# A nanobody against a putative Ixodes microplusin

A methionine on a short helical stretch, flanked in sequence by acidic residues, offers a hydrophobic foothold on this putative microplusin from Ixodes ticks. The binder is a nanobody, numbered sequentially along its chain rather than by an antibody scheme. All structures and outcomes here are computed, and none comes from an experiment.

Target: MKALLFTMTALLLCYSSVSLDYCELEYPDLHKWAVCVGLHSSVNLRTRILEVGKTLSCRNFLCTFGKFCLEGSPDMVLPVHFTAERIAELVTLWKECNLGN

Starting nanobody: QVQLQESGGGLVQAGGSLRLSCAASGRTSSIRSMGWFRKAPGKEREFVAAIFGSDGIIYYADSVKGRFAFSRDNAKNTVYLQMNSLKPEDTAVYYCVAVVPRRGSKSSRAYEDYWGQGTQVTVSS

Backbone model:
């Protein structure tokens, strides 16, 4: 059951039309999301975000995601830096870190 | 708004070359960044090359570095993708994308993407 549910969840995230509109967030909510990503991301994703952040001279995820928004929309920028698997995890965290609560 | 028209796709033998063009029209002064993505049947959309307005640096996917060259003609609002040493795995629909600040957003960081209709590239073995 868990394996089937996990597979269906992963497929839904691959087909999801829910955009990662973190660039739409006002600063306090972007900060909350960046912190939530830091706390709940897998080691694989977190390590990659740290690598990219280092090239951007960023000390934290808020800086890194903020600089991504200077480059363009998440749909344009995320595939430059992340694999589809990592983007799918970011989409999951976008939903789980729900900034409306 | 922004409209994008791709051209230059076609059928070519492996080892050959093609040059893709993407002409932008409309509110072109608002374009922040431009790039190329590709989609092959049964695969997810893949980044190919892009230029970001913040630094003017051109980024390439590892799979195309050294074979593809991205360039821009600002006077014509056109970007190009010179594709050399083409391989069968380069077969895809190639899409141009332009990134523009979103009007009416509360965040000054919000952007919209405009995508072209795509141009087919087919590389025969």
């Amino acid at each position: 059951m868990k394996a089937l549910l996990f597979t269906m969840t992963a497929l839904l995230l691959c087909y999801s039309s829910v955009s990662l509109d973190y660039c739409e967030l006002e600063y306090p909510d972007l900060h909350k999301w960046a912190v939530c990503v830091g706390l709940h991301s897998s080691v694989n994703l977190r390590t990659r975000i740290l690598e990219v952040g280092k090239t951007l001279s960023c000390r934290n995820f808020l800086c890194t995601f903020g600089k991504f928004c200077l480059e363009g929309s998440p749909d344009m920028v995320l595939p430059v830096h992340f694999t589809a698997e990592r983007i799918a995890e970011l989409v999951t965290l976008w939903k789980e870190c729900n900034l409306g609560n | 708004q922004v409209q994008l028209q791709e051209s230059g796709g076609g059928l070519v033998q492996a080892g050959g070359s093609l040059r893709l063009s993407c002409a932008a029209s409309g509110r072109t002064s608002s374009i922040r960044s431009m790039g190329w993505f590709r989609k092959a049947p049964g695969k997810e959309r893949e980044f190919v090359a892009a230029i970001f307005g913040s630094d003017g640096i051109i980024y390439y996917a590892d799979s195309v570095k050294g074979r593809f060259a991205f360039s821009r003609d600002n006077a014509k609002n056109t970007v190009y993708l010179q594709m050399n040493s083409l391989k069968p795995e380069d077969t895809a629909v190639y899409y141009c994308v332009a990134v523009v600040p979103r009007r009416g957003s509360k965040s000054s960081r919000a952007y919209e993407d405009y995508w072209g209709q795509g141009t087919q590239v087919t590389v025969s073995s």

Initially, the nanobody's framework and CDR2 cover target Met76, Pro79 and Val80, CDR1 meets target Leu70 and Glu71, and CDR3 reaches across to target Cys23 through Leu25. Each mutant is made from, and compared with, the working design, the best so far.

## The helical patch and its borders

Tyr59 to Leu in CDR2, with Val97 to Arg in CDR3, gives much lower predicted affinity. The original residues rest on target Val80 and Met76, respectively, and the mutant has no reliable pose. Burying a charge against methionine could be costly, but either edit may be responsible.

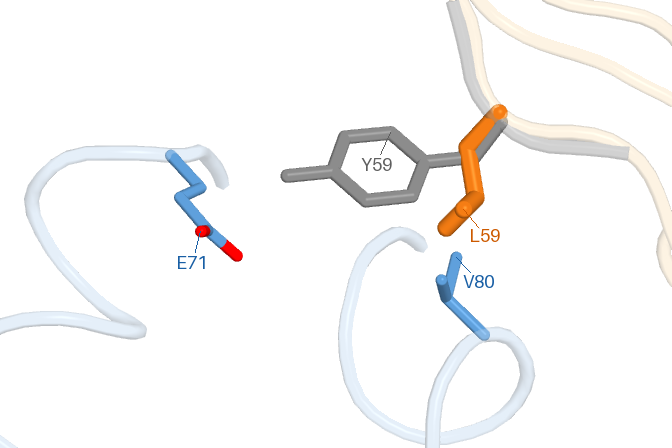
Tyr59 to Leu, overlaid on the earlier pose near target Glu71 and Val80, with the old side chain gray, the new one orange and target residues blue. The close-ups each come from a single predicted structure, whose polar contacts are dashed; some don't hold up in repeat predictions, and the text doesn't count them.

Predicted affinity is higher with Arg32 to Lys in CDR1 and Ser107 to Thr in CDR3. Lys32 trades a hydrogen bond to the target's Leu70 backbone for a salt bridge with Glu71, while Thr107 keeps serine's contacts with target Cys23 and Glu24. The pose shifts, and binder Ser108 gains a backbone hydrogen bond with Cys23. Both edits enter the working design, their contributions unresolved.

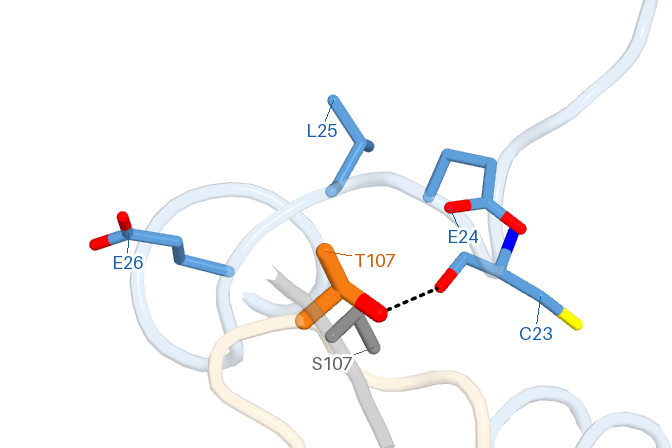
Ser107 to Thr beside target Cys23, Glu24, Leu25 and Glu26.

Val99 to Ala in CDR3 raises predicted affinity and is kept. Valine lies against target Gly72 and Met76, whereas alanine only grazes them. As the pose shifts, binder Lys32 packs against target Glu71 and binder Ser33 hydrogen-bonds to its backbone, suggesting that the smaller side chain lets neighbors settle.

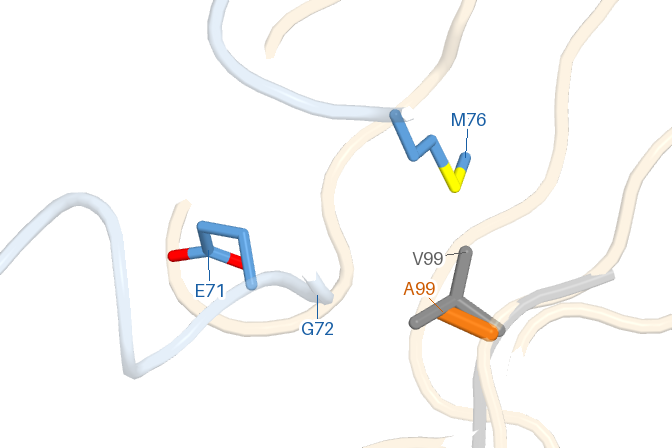
Val99 to Ala near target Glu71, Gly72 and Met76, with the old binder overlaid on the new pose.

Combining Ser33 to Lys in CDR1 with Ala99 to Tyr lowers predicted affinity sharply. Serine had touched target Glu71 and Met76, with alanine close by. No dependable pose emerges, plausibly because one or both larger side chains crowd this spot.

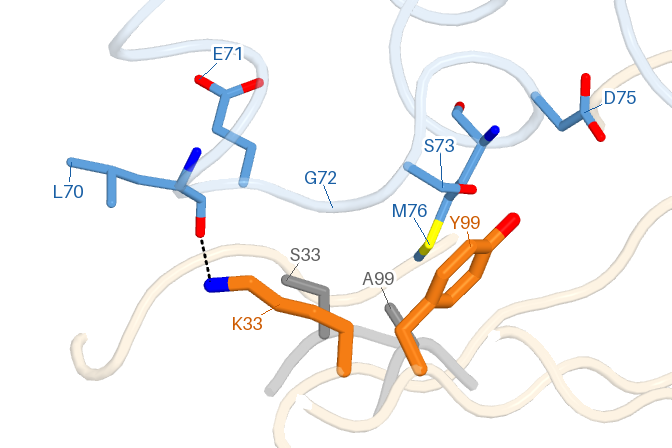
Ser33 to Lys and Ala99 to Tyr beside target Leu70 through Ser73, Asp75 and Met76.

For Phe52 to Arg in CDR2 with Ser108 to Thr in CDR3, predicted affinity is far lower. Phenylalanine had covered target Glu71, Val77 and Val80, and serine had brushed target Cys69. A charge may suit the valines poorly, or threonine's branch may crowd the loop; without a reliable pose, the cause stays open.

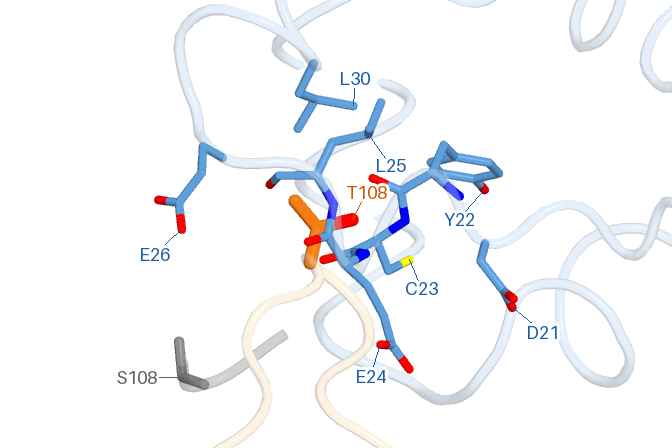
Ser108 to Thr, overlaid on the earlier pose near target Asp21 through Glu26 and Leu30.

## Contacts from target Cys69 to Val80

Asp55 to Asn in CDR2 and Tyr111 to Ile in CDR3 together lower predicted affinity. Asparagine removes a like charge near target Glu71 but makes no lasting contact. Isoleucine touches target Gly72 and Ser73 but lacks tyrosine's packing and hydrogen bond with Leu70, a loss that may outweigh any relief of repulsion.

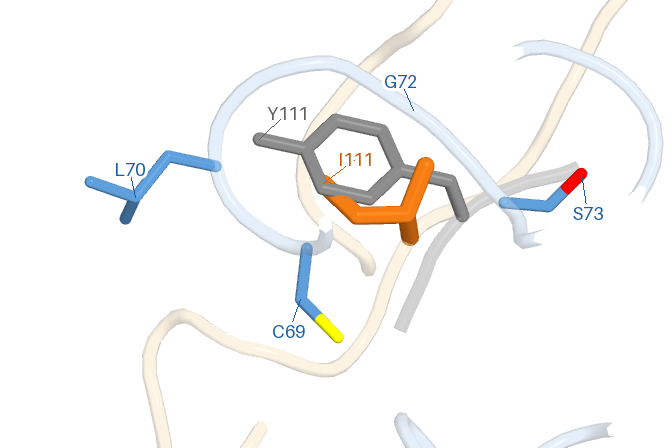
Tyr111 to Ile beside target Cys69, Leu70, Gly72 and Ser73.

With Asp113 to Asn in CDR3, predicted affinity is lower. Both residues hydrogen-bond to target Ser73, but binder Arg109 loses its bond to the target's Cys23 backbone. Aspartate may help hold the loop in shape.

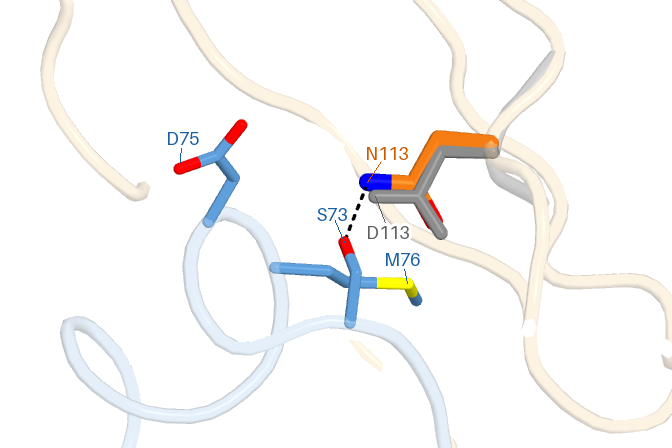
Asp113 to Asn near target Ser73, Asp75 and Met76, with the old binder overlaid on the new pose.

Val97 to Leu with Ser108 to Ala yields much lower predicted affinity. Leucine still meets target Met76, and alanine makes backbone hydrogen bonds with target Cys23 and Leu25. However, the pose shifts and binder Gly53 and Ser54 lose their bonds to target Glu71. These contacts alone do not explain so large a drop.

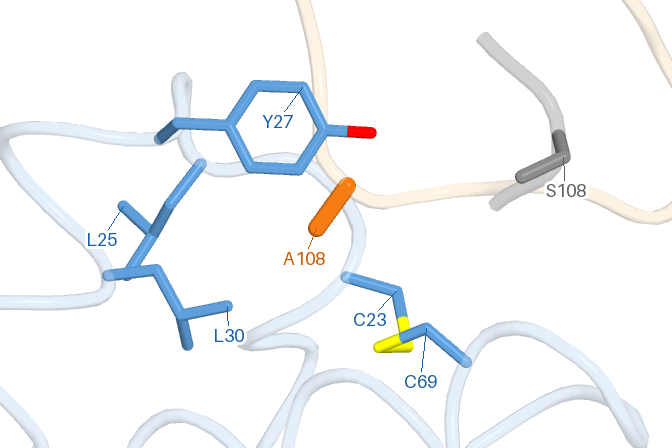
Ser108 to Ala near target Cys23, Leu25, Tyr27, Leu30 and Cys69, with the old binder overlaid on the new pose.

The CDR2 pair Phe52 to Val and Tyr59 to Gln has higher predicted affinity. Valine retains target Glu71 and Val80 while giving up Val77, and glutamine lies on target Pro79 and Val80 instead of Val80 and His81. In the shifted pose, binder Ala50 reaches target Met76 and framework Arg45 forms a salt bridge with target Asp75. Removing aromatic bulk may permit this seating, and both edits carry forward.

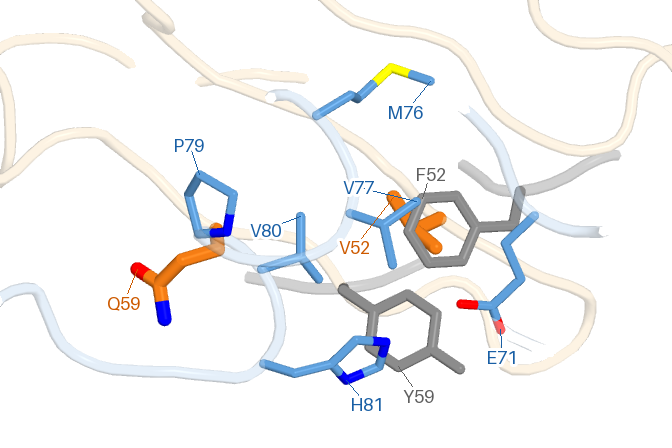
Phe52 to Val and Tyr59 to Gln beside target Glu71, Met76, Val77 and Pro79 through His81.

## CDR3 and CDR2 across the site

Predicted affinity is much lower after Ser108 to Arg. In the working design, serine nestles against target Cys23 and Leu30 and hydrogen-bonds through its side chain to the Leu25 backbone. Arginine keeps the backbone-to-backbone bonds but loses that extra one, and lies against target Tyr27 and Leu30. A small hydroxyl-bearing residue seems to fit best here.

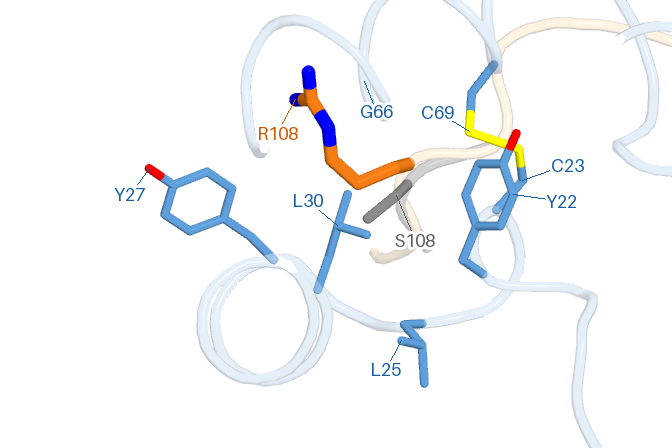
Ser108 to Arg among target Cys23, Leu25, Tyr27, Leu30 and Cys69.

Gln59 to Tyr with Tyr111 to Ser reduces predicted affinity. Tyr59 returns to target Val80 and His81, while Ser111 hydrogen-bonds to the target's Cys69 backbone but lacks the ring's packing on Cys23 and Cys69. The pose shifts and binder Arg45 loses its salt bridge; either edit could account for the decline.

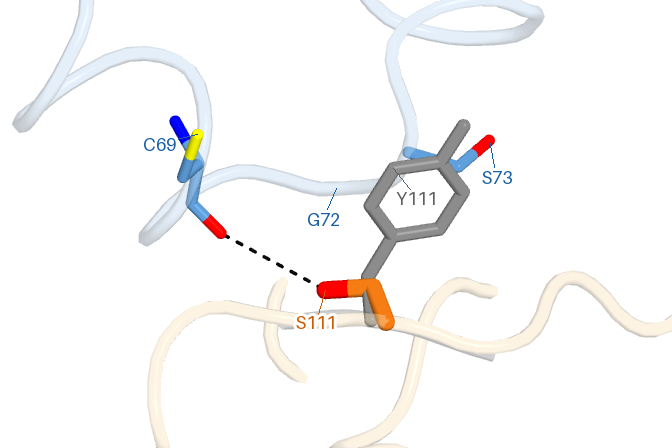
Tyr111 to Ser near target Cys69, Gly72 and Ser73, with the old binder overlaid on the new pose.

Ile57 to Leu in CDR2, together with Tyr111 to Phe, leaves predicted affinity far lower. Leucine preserves the contact with target Val80. Phenylalanine keeps target Cys23, Gly72 and Ser73 but loses both packing and a backbone hydrogen bond with Cys69. The missing hydroxyl may matter, although its effect is not isolated.

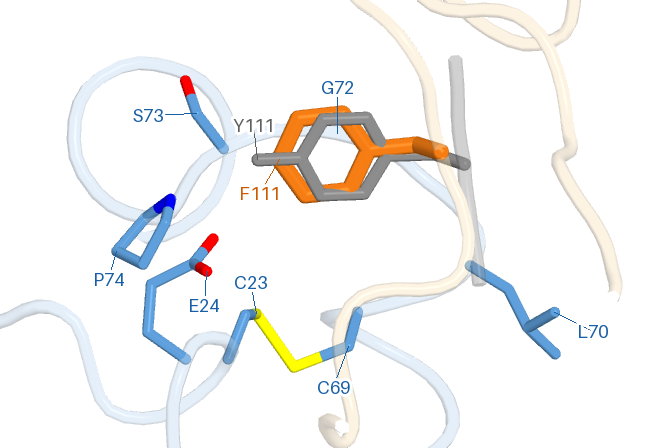
Tyr111 to Phe beside target Cys23, Cys69, Leu70, Gly72 and Ser73.

With Gly53 to Ile and Ile57 to Val in CDR2, predicted affinity is essentially unchanged. Glycine had only skimmed target Glu71, and isoleucine finds no steady partner. Val57 loosens the contact with target Val80, and binder Arg45 loses its salt bridge, suggesting that neither interaction is decisive. The edits are not retained.

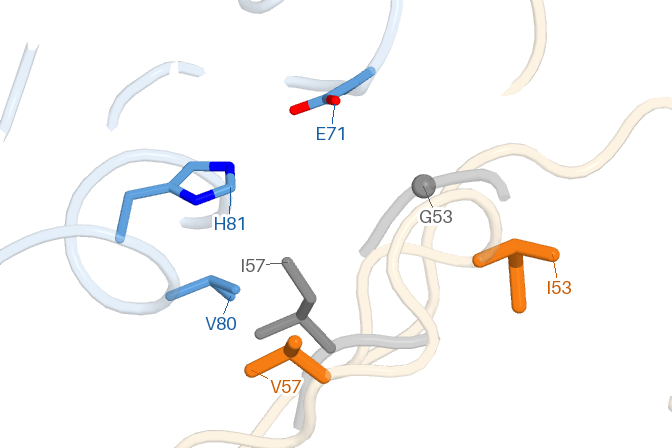
Ile57 to Val and Gly53 to Ile near target Glu71, Val80 and His81.

Lys106 to Tyr in CDR3 brings much lower predicted affinity. Tyrosine packs against target Glu26, which lysine scarcely touches, and binder Arg45's salt bridge disappears. Losing a positive charge near this acidic loop may contribute, but the contacts leave the size of the effect unexplained.

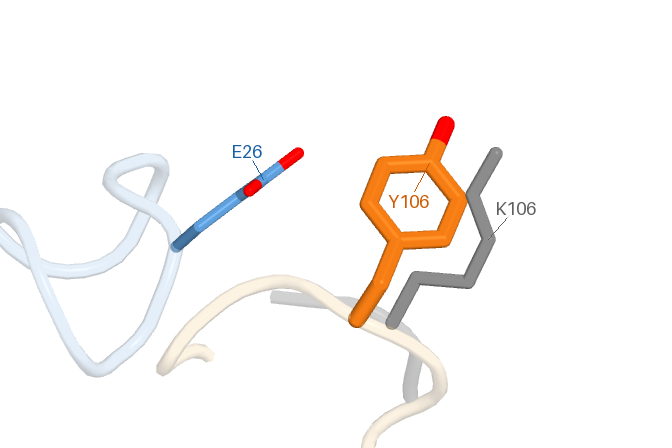
Lys106 to Tyr beside target Glu26.

Predicted affinity falls steeply with Val97 to Met. Methionine presses on target Met76, which valine now contacts only lightly, while binder Arg45 loses target Asp75 and binder Tyr111 loses its packing on target Cys69. Extra length here probably disturbs the surrounding fit, consistent with the arginine and leucine mutants.

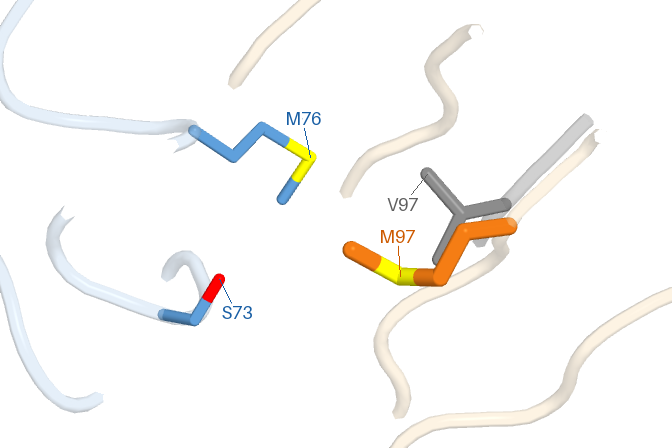
Val97 to Met near target Ser73 and Met76.

For Arg109 to Asn in CDR3, predicted affinity is much lower. Arginine lies along target Cys23 and Glu24 and shares a backbone hydrogen bond with Cys23. The mutant has no trustworthy pose, suggesting that arginine's length or charge helps anchor the loop.

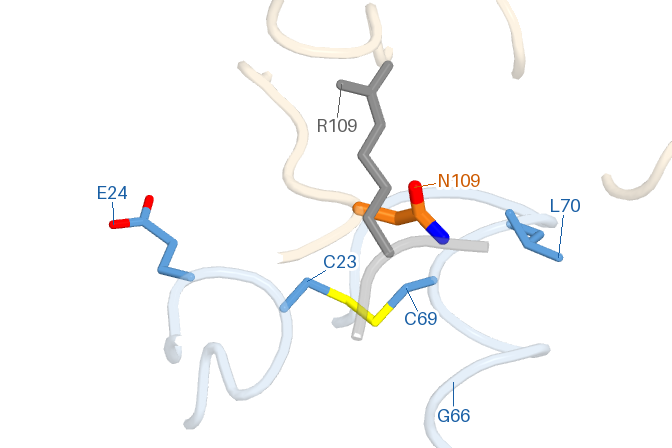
Arg109 to Asn near target Cys23, Glu24, Gly66, Cys69 and Leu70.

## The whole interface

The best design carries Arg32 to Lys, Phe52 to Val, Tyr59 to Gln, Val99 to Ala and Ser107 to Thr. Its predicted affinity is far higher than that of the starting nanobody, and its interface is modelled with confidence.

Final nanobody: QVQLQESGGGLVQAGGSLRLSCAASGRTSSIKSMGWFRKAPGKEREFVAAIVGSDGIIQYADSVKGRFAFSRDNAKNTVYLQMNSLKPEDTAVYYCVAAVPRRGSKTSRAYEDYWGQGTQVTVSS

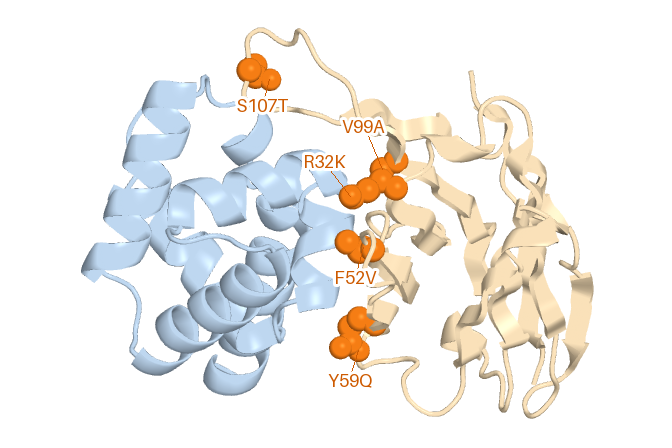
The final complex, with the target pale blue, the binder pale orange and side chains that differ from the start as orange spheres.

The predictions favor a binder whose CDR3 residues 107 through 111 hydrogen-bond to the target backbone at Cys23, Leu25 and Cys69. That segment does best with a small hydroxyl side chain at 108, arginine at 109 and tyrosine at 111, supported by Lys106 and Asp113. Target Met76, Pro79 and Val80 suit a hydrophobic cover from binder Phe37, Phe47, Ala50 and Val52, edged by Gln59. Binder Lys32 and Ser33 meet target Glu71, and binder Arg45 pairs with target Asp75.

Near Met76, the predictions favor compact side chains, with valine at binder position 97 and alanine at 99. They disfavor added bulk there or at 108, and removal of the charges at 106, 109 and 113. Arginine facing the hydrophobic patch also looks unfavorable, though it appears only alongside other edits.